Q: The target is a bacterial UmuC domain-containing protein: MFALFDCNCFYISCERVFNPSLEGKPVVVLSNNDGCIVARSPEAKALGIPMGAPYHKYKQQLQNAGAIALSSNYELYGDLSHRFYDVLFASVPEVEIYSIDECFLDLSGFAHLGTDGMMGFCSELREKILKWTGIPTGVGIASTNRQFRTIALRR

The starting binder is a nanobody: DVQLVESGGGLVQPGGSLRLSCAYSGSIRGIFAMDWYRQAPGKERELVAGIILGSESYADSTNYADSVKGRFTISRDSAKNTVYLQMNSLKPEDTAVYYCNAKLYLGRRRVNYWGQGTQVTVSS

Computed backbone of the complex, before any changes:
Amino acid sequence: MFALFDCNCFYISCERVFNPSLEGKPVVVLSNNDGCIVARSPEAKALGIPMGAPYHKYKQQLQNAGAIALSSNYELYGDLSHRFYDVLFASVPEVEIYSIDECFLDLSGFAHLGTDGMMGFCSELREKILKWTGIPTGVGIASTNRQFRTIALRR
Amino acid sequence: DVQLVESGGGLVQPGGSLRLSCAYSGSIRGIFAMDWYRQAPGKERELVAGIILGSESYADSTNYADSVKGRFTISRDSAKNTVYLQMNSLKPEDTAVYYCNAKLYLGRRRVNYWGQGTQVTVSS
């Protein structure tokens, strides 16, 4: 039994940790290379703002909606990724990392809890991650990691 | 193990351009960032540019040392497993050996893999 953990809207969630006023607003994160959009909050996606779009083409639409545009912050994202994984490493014996914000947990050692117990453990782990890092996460549980490995290999 | 091979260094006049390449191979799943460092004679190795590898939900995120902002661009071609450093408006102070670096977790530890380096010389 495996769990896939990933961070919701990772770059945006990192920015919101230290600026709670961003909550509920359309937020985009821009490339330091060319000013193209590298991340969108759900609110920005709902406005029809495409991934990879040049910011200058959507600047007026975003400003009219009260949106915030931020330059990407490599150091912040790396730091919060480290803290996210530290919580996981302290909580489970086997963590397989696939990206800055995605990993698999081997739940074989928790099989005695049954499916409901393992789901409860993952729920508590999500709450702990949120409390200690401020980062909301998603989790999926499966009997094998084969399908999850295919998703992670797309990197 | 991760293997990194740099190429594209050479001799160039001030104001010129070079593009460095870093091909990465081996156990590359789990790499979360790739960086370029440089080391000039008699100096410590310093970060030049870095890139966090994106996913389906977000694109790559980049970072630059102040001394190269606006002149150097880091980029990635994930289909070729290659990271690039485009260096424009080169200055004599950019002369150094340039090293590719890959960051990943090995168990609980963050580990770095390094290439052998490629020499860049900016001279008239």
């Amino acid at each position: 039994m495996f769990a896939l953990f990933d961070c919701n809207c990772f770059y945006i969630s990192c920015e919101r940790v230290f600026n709670p006023s961003l909550e509920g607003k359309p937020v985009v994160v821009l490339s330091n290379n060319d000013g193209c959009i590298v991340a969108r909050s759900p609110e920005a996606k709902a406005l029809g703002i495409p991934m990879g779009a040049p910011y200058h083409k959507y600047k007026q639409q975003l400003q009219n909606a009260g949106a915030i545009a931020l330059s990407s912050n490599y150091e912040l994202y790396g730091d919060l990724s480290h803290r996210f994984y530290d919580v996981l490493f302290a909580s489970v014996p086997e963590v397989e990392i696939y990206s800055i914000d995605e990993c698999f947990l081997d739940l074989s050692g928790f099989a005695h809890l049954g499916t409901d117990g393992m789901m409860g453990f993952c729920s508590e782990l999500r709450e702990k991650i949120l409390k200690w890092t401020g980062i909301p996460t998603g989790v999926g549980i499966a009997s094998t990691n084969r399908q999850f490995r295919t998703i992670a290999l797309r990197r | 193990d991760v293997q990194l091979v740099e190429s594209g260094g050479g001799l160039v006049q001030p104001g010129g351009s070079l593009r460095l390449s870093c091909a990465y191979s081996g156990s590359i799943r789990g790499i979360f960032a790739m960086d370029w460092y440089r080391q000039a004679p008699g100096k410590e190795r310093e970060l030049v540019a870095g890139i966090i590898l994106g996913s389906e939900s977000y694109a790559d995120s980049t970072n630059y040392a102040d001394s190269v902002k606006g002149r150097f661009t880091i980029s990635r071609d994930s289909a070729k497993n290659t990271v690039y450093l485009q260096m424009n408006s080169l200055k004599p102070e950019d002369t150094a050996v340039y090293y590719c670096n890959a960051k990943l977790y090995l168990g609980r530890r963050r580990v770095n893999y390094w290439g052998q380096g490629t020499q860049v010389t900016v001279s008239s």

How does it sit on the target?

A: All structures and binding effects here are computed, not measured. Numbering is sequential along each chain, with no antibody scheme. CDR2 and the adjoining framework lie against target Y11, N33, V38, Y74, Y77, I100 and D101. CDR1 also reaches target Y74 and I100, while CDR3 covers H82, Y85, F89 and I97.

Q: Call the best design so far the parent sequence. Binder G30 grazes target I97 and Y98, I31 makes no lasting contact, and R110 rests on target H82. Do G30→V, I31→P and R110→Y favour binding or disfavour it?

A: They are predicted to disfavour it. None of the new residues holds the target steadily, so losing the H82 contact may contribute.

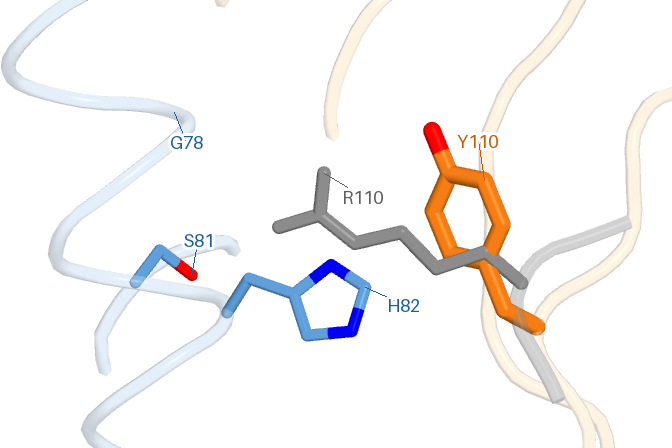
R110→Y beside target G78, S81 and H82, with the old side chain gray, the new one orange and the target blue. Each close-up shows one of several predicted models, with close polar atoms joined by dashes; some don't hold up in repeat predictions, and the text doesn't count them.

Q: Binder F32 lies against target I100, and R108 touches target F89 and hydrogen-bonds to its backbone. Do F32→R and R108→N, with G30→L, compromise recognition?

A: Yes, predicted recognition is severely compromised. No reliable pose emerges, though placing a charge against the target's nonpolar I100 is a plausible cost.

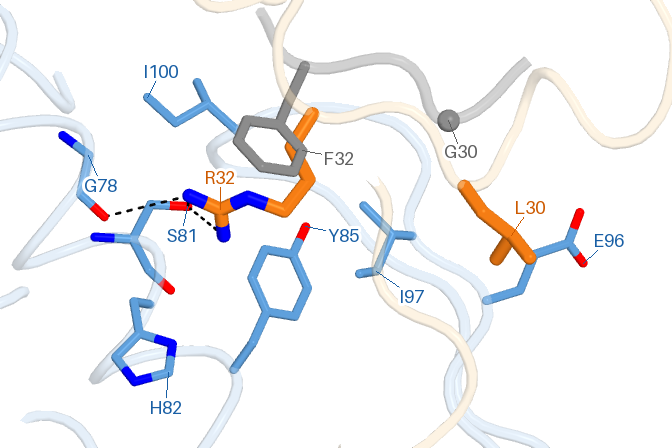
F32→R and G30→L, with target residues including Y85, I97 and I100.

Q: Binder D35 hydrogen-bonds to target Y74. Binder Y58 touches target Y11 and I100 and hydrogen-bonds to D101. Do D35→P and Y58→T, with I31→V, disrupt association?

A: Yes, modelled association is badly disrupted, and the binder cannot be placed confidently. Proline cannot supply aspartate's hydrogen bond and might distort the fold.

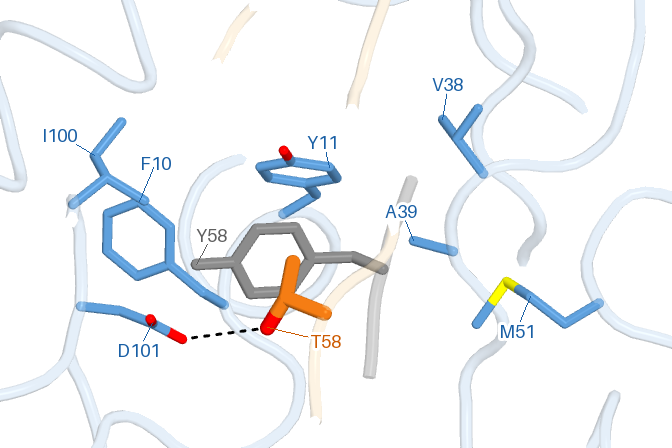
Y58→T near target Y11, I100 and D101.

Q: Next to Y58, binder S57 brushes target M51, while L106 has no stable contact. How does the S57→D, Y58→Q, L106→P mutant stack up against the parent sequence?

A: Roughly level in predicted binding, so it is not kept. Q58 preserves contact with target Y11 and D101 and hydrogen-bonds to the F10 backbone. Possibly offsetting this, D57 approaches the like-charged target D6, and R110 leaves target H82.

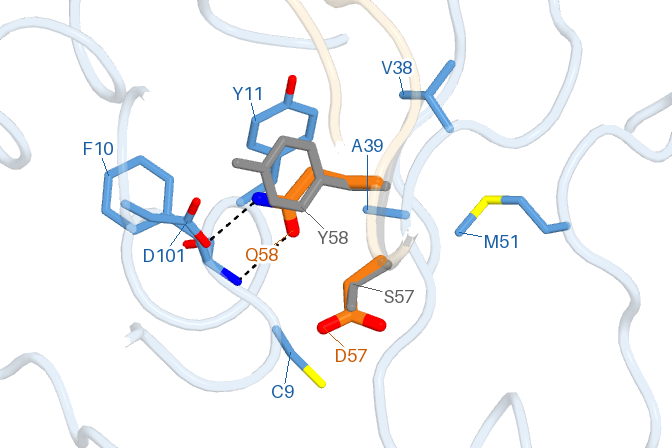
Y58→Q and S57→D near target F10, Y11, M51 and D101.

Q: Does G30→N alone, at the glycine skimming target I97 and Y98, make binding tighter?

A: No, computed binding is weaker. N30 only grazes target I97, and a polar amide may be a poor match for that nonpolar side chain.

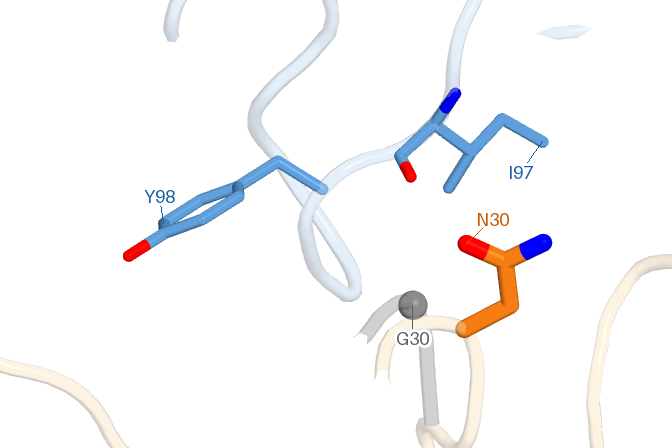
G30→N beside target I97 and Y98.

Q: Binder I52 nestles among target Y74, Y77 and I100, A33 brushes target Y74, and L53 has no steady partner. After A33→I, I52→M and L53→P, is binding more or less avid?

A: Much less avid, by prediction. I33 meets target Y74 and M52 keeps isoleucine's partners, but binder T62 loses its hydrogen bonds to target N32 and N33. The added bulk or the proline may shift the neighbouring framework.

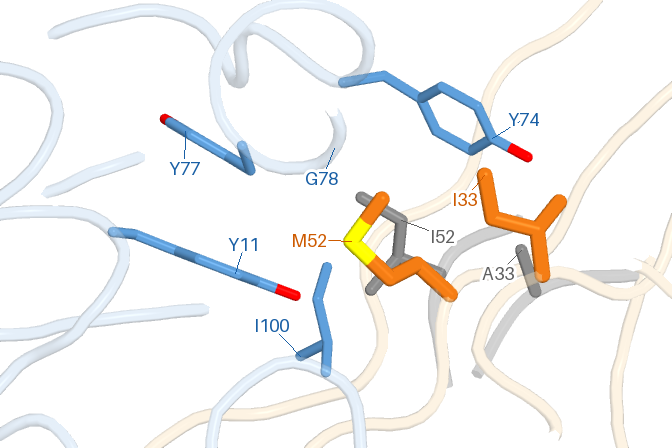
I52→M and A33→I near target Y74, Y77 and I100.

Q: Binder A59 makes backbone hydrogen bonds to target Y11 and V38, while E56 holds nothing steadily. Do E56→D and A59→F, with I52→M again, favour binding?

A: They disfavour it in the model. M52 additionally reaches target G78, and F59 reaches target M51 but loses the backbone pairing with V38. Binder T62 also leaves target N33. New backbone bonds elsewhere apparently fail to compensate.

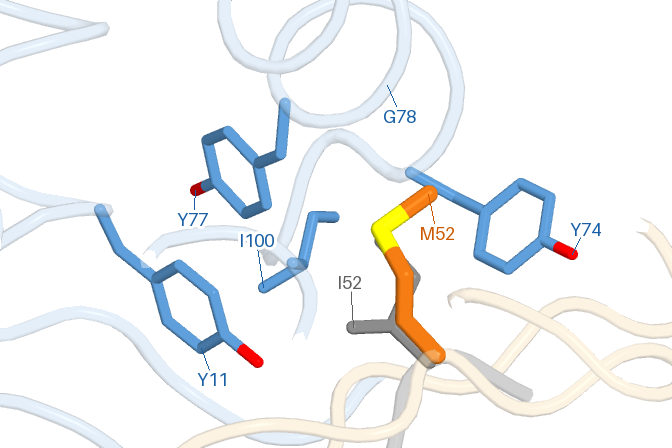
I52→M among target Y74, Y77, G78 and I100.

Q: Do Y58→D, R108→K and R110→Y, at the contacts with target D101, F89 and H82 respectively, compromise recognition?

A: Yes, recognition is expected to suffer. K108 still bonds to the target backbone, but Y110 scarcely reaches target H82, and D58 sits near target D101, which probably repels it.

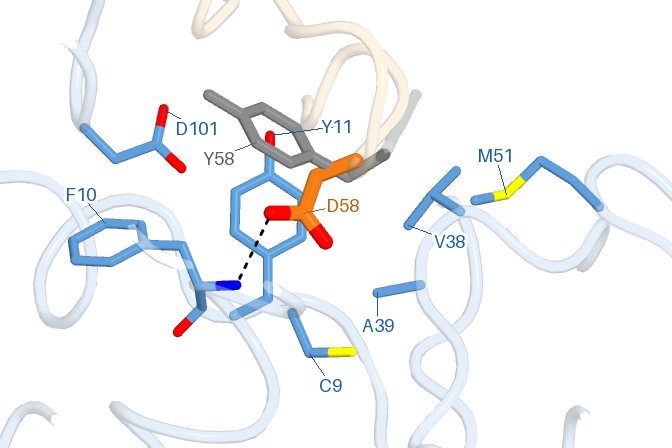
Y58→D near target F10, Y11 and D101.

Q: Binder Y105 lies across target Y85, F89 and I97. Does Y105→H, with I31→V and with R110→S at the target H82 contact, disrupt association?

A: Yes, predicted association is disrupted. H105 touches target H82, Y85 and I97, but neither it nor R108 rests against F89, and S110 only skims H82. The smaller side chains probably cover this helix less well.

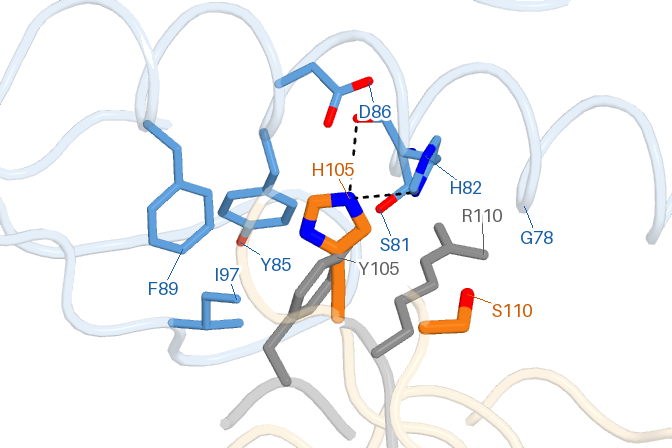
Y105→H and R110→S near target H82, Y85, F89 and I97.

Q: Binder I28 has no lasting contact. How does I28→T compare when joined by S57→D and Y58→Q, near target M51 and Y11?

A: Ahead on predicted binding, so this mutant becomes the parent sequence. Q58 holds target Y11 and D101, D57 lies near target D6, and T28 has no steady partner. These contacts do not explain the gain.

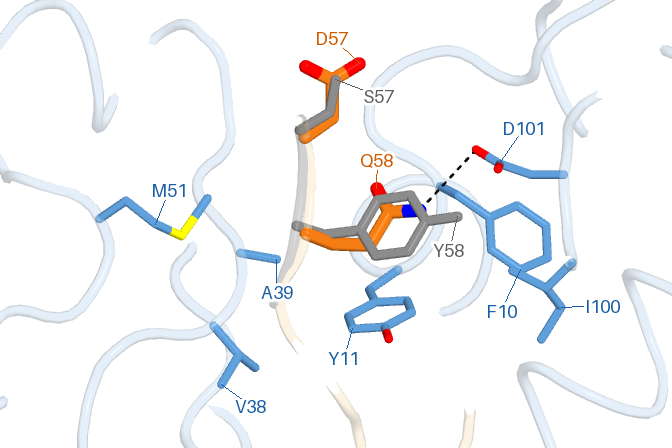
Y58→Q and S57→D near target Y11, M51 and D101.

Q: Binder G50 grazes target Y74, and L53 now grazes target I100. Do G50→D and L53→Y, with D57→N near target D6, tighten binding?

A: No, modelled binding is far weaker, with no trustworthy pose. Aspartate may be hard to accommodate in glycine's space, but no substitution can be singled out.

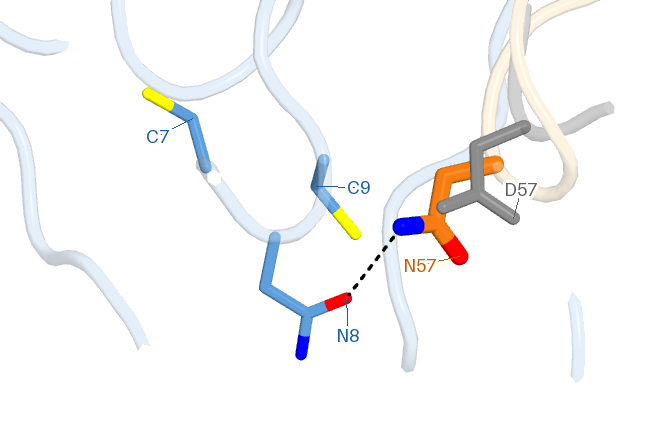
D57→N beside target C7, N8 and C9.

Q: Binder V111 makes no stable contact. After V111→Y, with I52→M against target Y74, Y77 and I100 and D57→G near target D6, is binding more or less avid?

A: Far less avid, the predictions say, again without a dependable pose. Removing the like charge at binder position 57 is evidently not enough to carry either mutant.

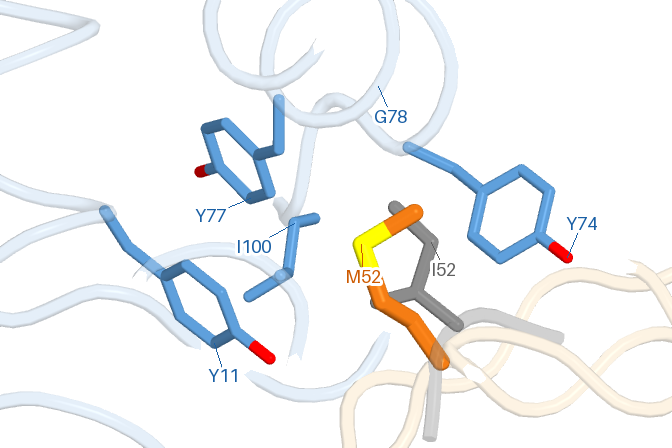
I52→M with target Y74, Y77 and I100.

Q: Binder G107 brushes target F89. Does G107→N, with I52→L and L53→F around target I100, favour binding or disfavour it?

A: The trio is predicted to favour it and joins the parent sequence. L52 keeps target Y74, Y77 and I100, F53 grazes I100, and N107 has no steady contact. Binder Q58 and R108 gain hydrogen bonds to the target backbone at F10 and V92, and D57 moves away from target D6, so the benefit may be indirect.

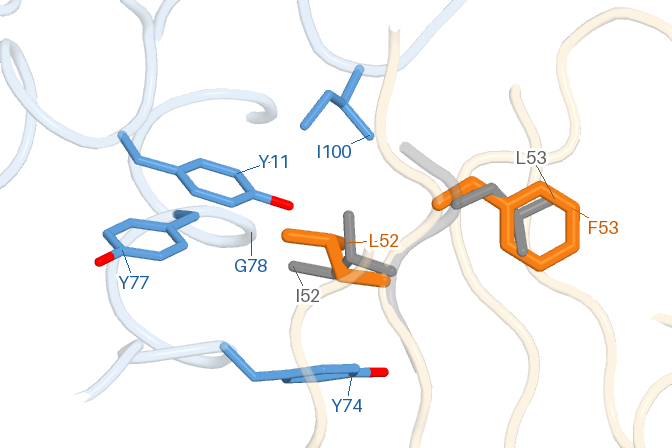
I52→L and L53→F near target Y74, Y77 and I100.

Q: Binder Y105 now spans target H82, Y85, F89 and I97, with R110 on H82 and G50 still skimming Y74. Do G50→K, Y105→V and R110→Y compromise recognition?

A: Yes, computed recognition falls sharply, although K50 forms a salt bridge with target E75 and Y110 engages H82 and F89. V105 gives up target H82 and Y85, and binder D35 loses its bond to Y74. Those losses may outweigh the additions.

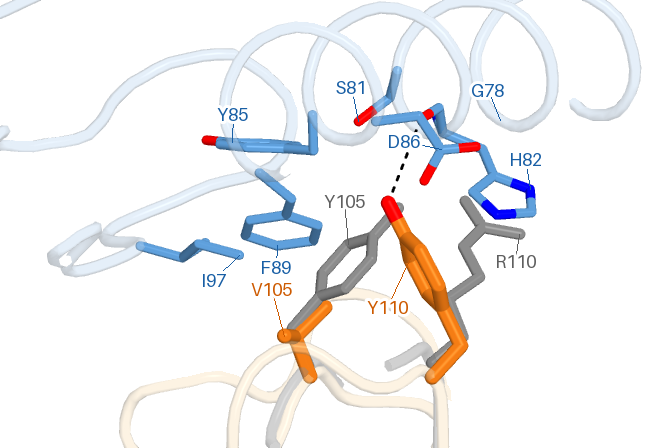
Y105→V and R110→Y near target H82, Y85, F89 and I97.

Q: Does L106→P alone, at a CDR3 residue with no steady partner, disrupt association?

A: Yes, association is predicted to weaken. P106 makes no lasting contact either, so it may constrain the loop unfavourably. It might also have masked a gain when it accompanied S57→D and Y58→Q.

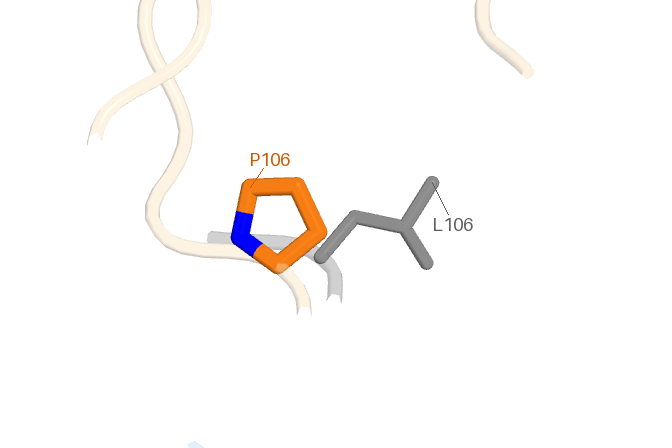
L106→P, with no target residue close enough to draw.

Q: Binder R108 rests on target F89 and P93 and hydrogen-bonds to their backbones and that of V92. How does R108→M stack up?

A: Roughly level in the model, and arginine stays. M108 lies against target F89, P93 and E94 without those bonds, suggesting that nonpolar contact can stand in for them.

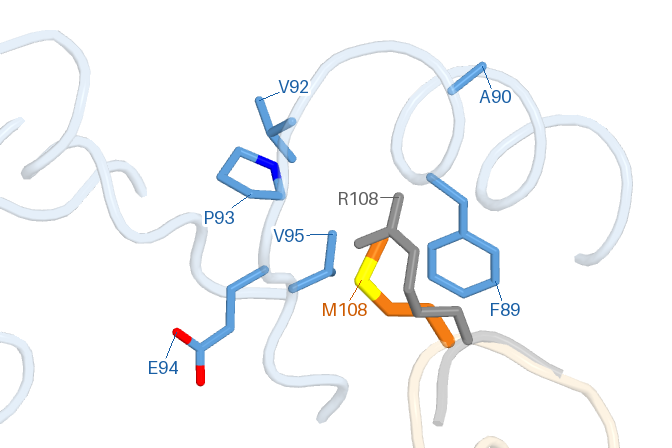
R108→M near target F89, V92, P93 and E94.

Q: Binder G30 still only brushes target I97 and Y98. Does the G30→P mutant bind more tightly than the parent sequence?

A: Yes, it is predicted to bind more tightly, and proline is kept. P30 settles against both residues. Its compact ring probably adds nonpolar contact and steadies CDR1. Valine and leucine came with other substitutions, so their own effects are unknown.

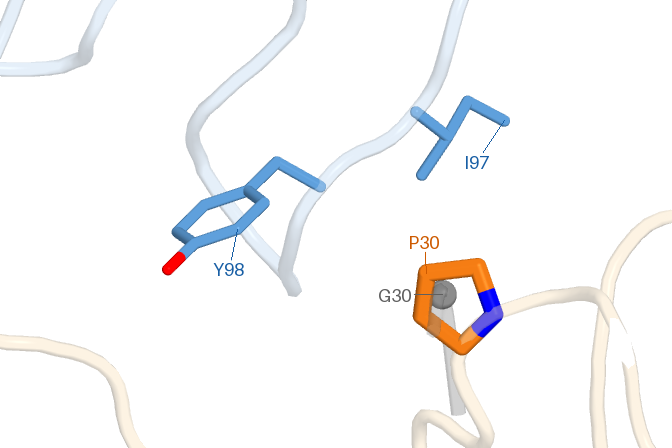
G30→P beside target I97 and Y98.

Q: Binder D35 still bonds to target Y74, A59 to Y11 and V38, and R108 to the backbone around F89. After D35→L, A59→Y and R108→Q, is binding more or less avid?

A: Less avid, by prediction. Y59 keeps its backbone bonds and adds target M51 and G52, but L35 cannot hydrogen-bond to Y74, and Q108 bonds only to target P93. Since methionine is tolerated at 108, losing D35 is a reasonable suspect, though not an isolated one.

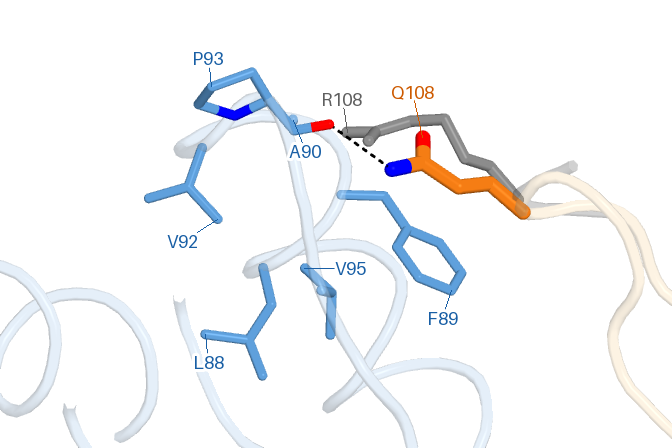
R108→Q near target F89, V92 and P93.

Q: Which design comes out best overall?

A: The one carrying I28→T, G30→P, I52→L, L53→F, S57→D, Y58→Q and G107→N: DVQLVESGGGLVQPGGSLRLSCAYSGSTRPIFAMDWYRQAPGKERELVAGILFGSEDQADSTNYADSVKGRFTISRDSAKNTVYLQMNSLKPEDTAVYYCNAKLYLNRRRVNYWGQGTQVTVSS

Its predicted binding is far better than the starting design's, and its interface is modelled with confidence.

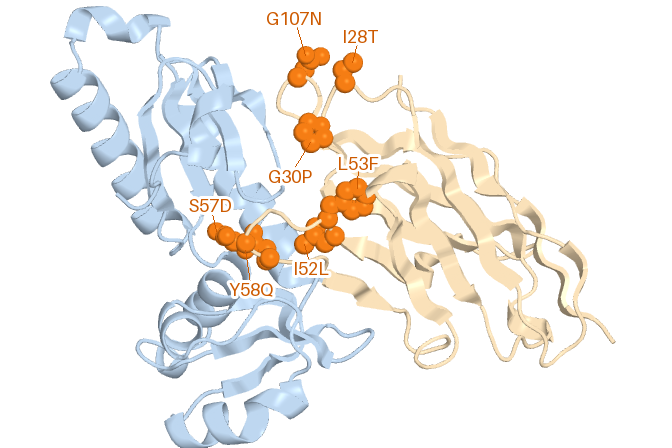
The final complex, with the target pale blue, the binder pale orange and side chains that differ from the start as orange spheres.

Q: What does this target want from a binder?

A: The predictions favour proline at binder position 30 against target I97 and Y98, the only gain traced to a single substitution. They also favour a branched nonpolar residue at 52 among target Y74, Y77 and I100, a neutral hydrogen-bond donor at 58 for D101, and aspartate at 35 for Y74. Binder A59 through Y64 supply hydrogen bonds to target Y11, N32, N33, V38 and S72 that seem worth preserving.

In CDR3, they favour tyrosine at 105 across target Y85, F89 and I97, arginine at 110 on H82, and a long side chain, arginine or methionine, at 108 on F89.

They disfavour asparagine at 30 and proline at 106. Less certainly, because the substitutions came in groups, they argue against charge at 32 or 50, methionine at 52, an acid at 58, aromatics at 59 and smaller residues at 105.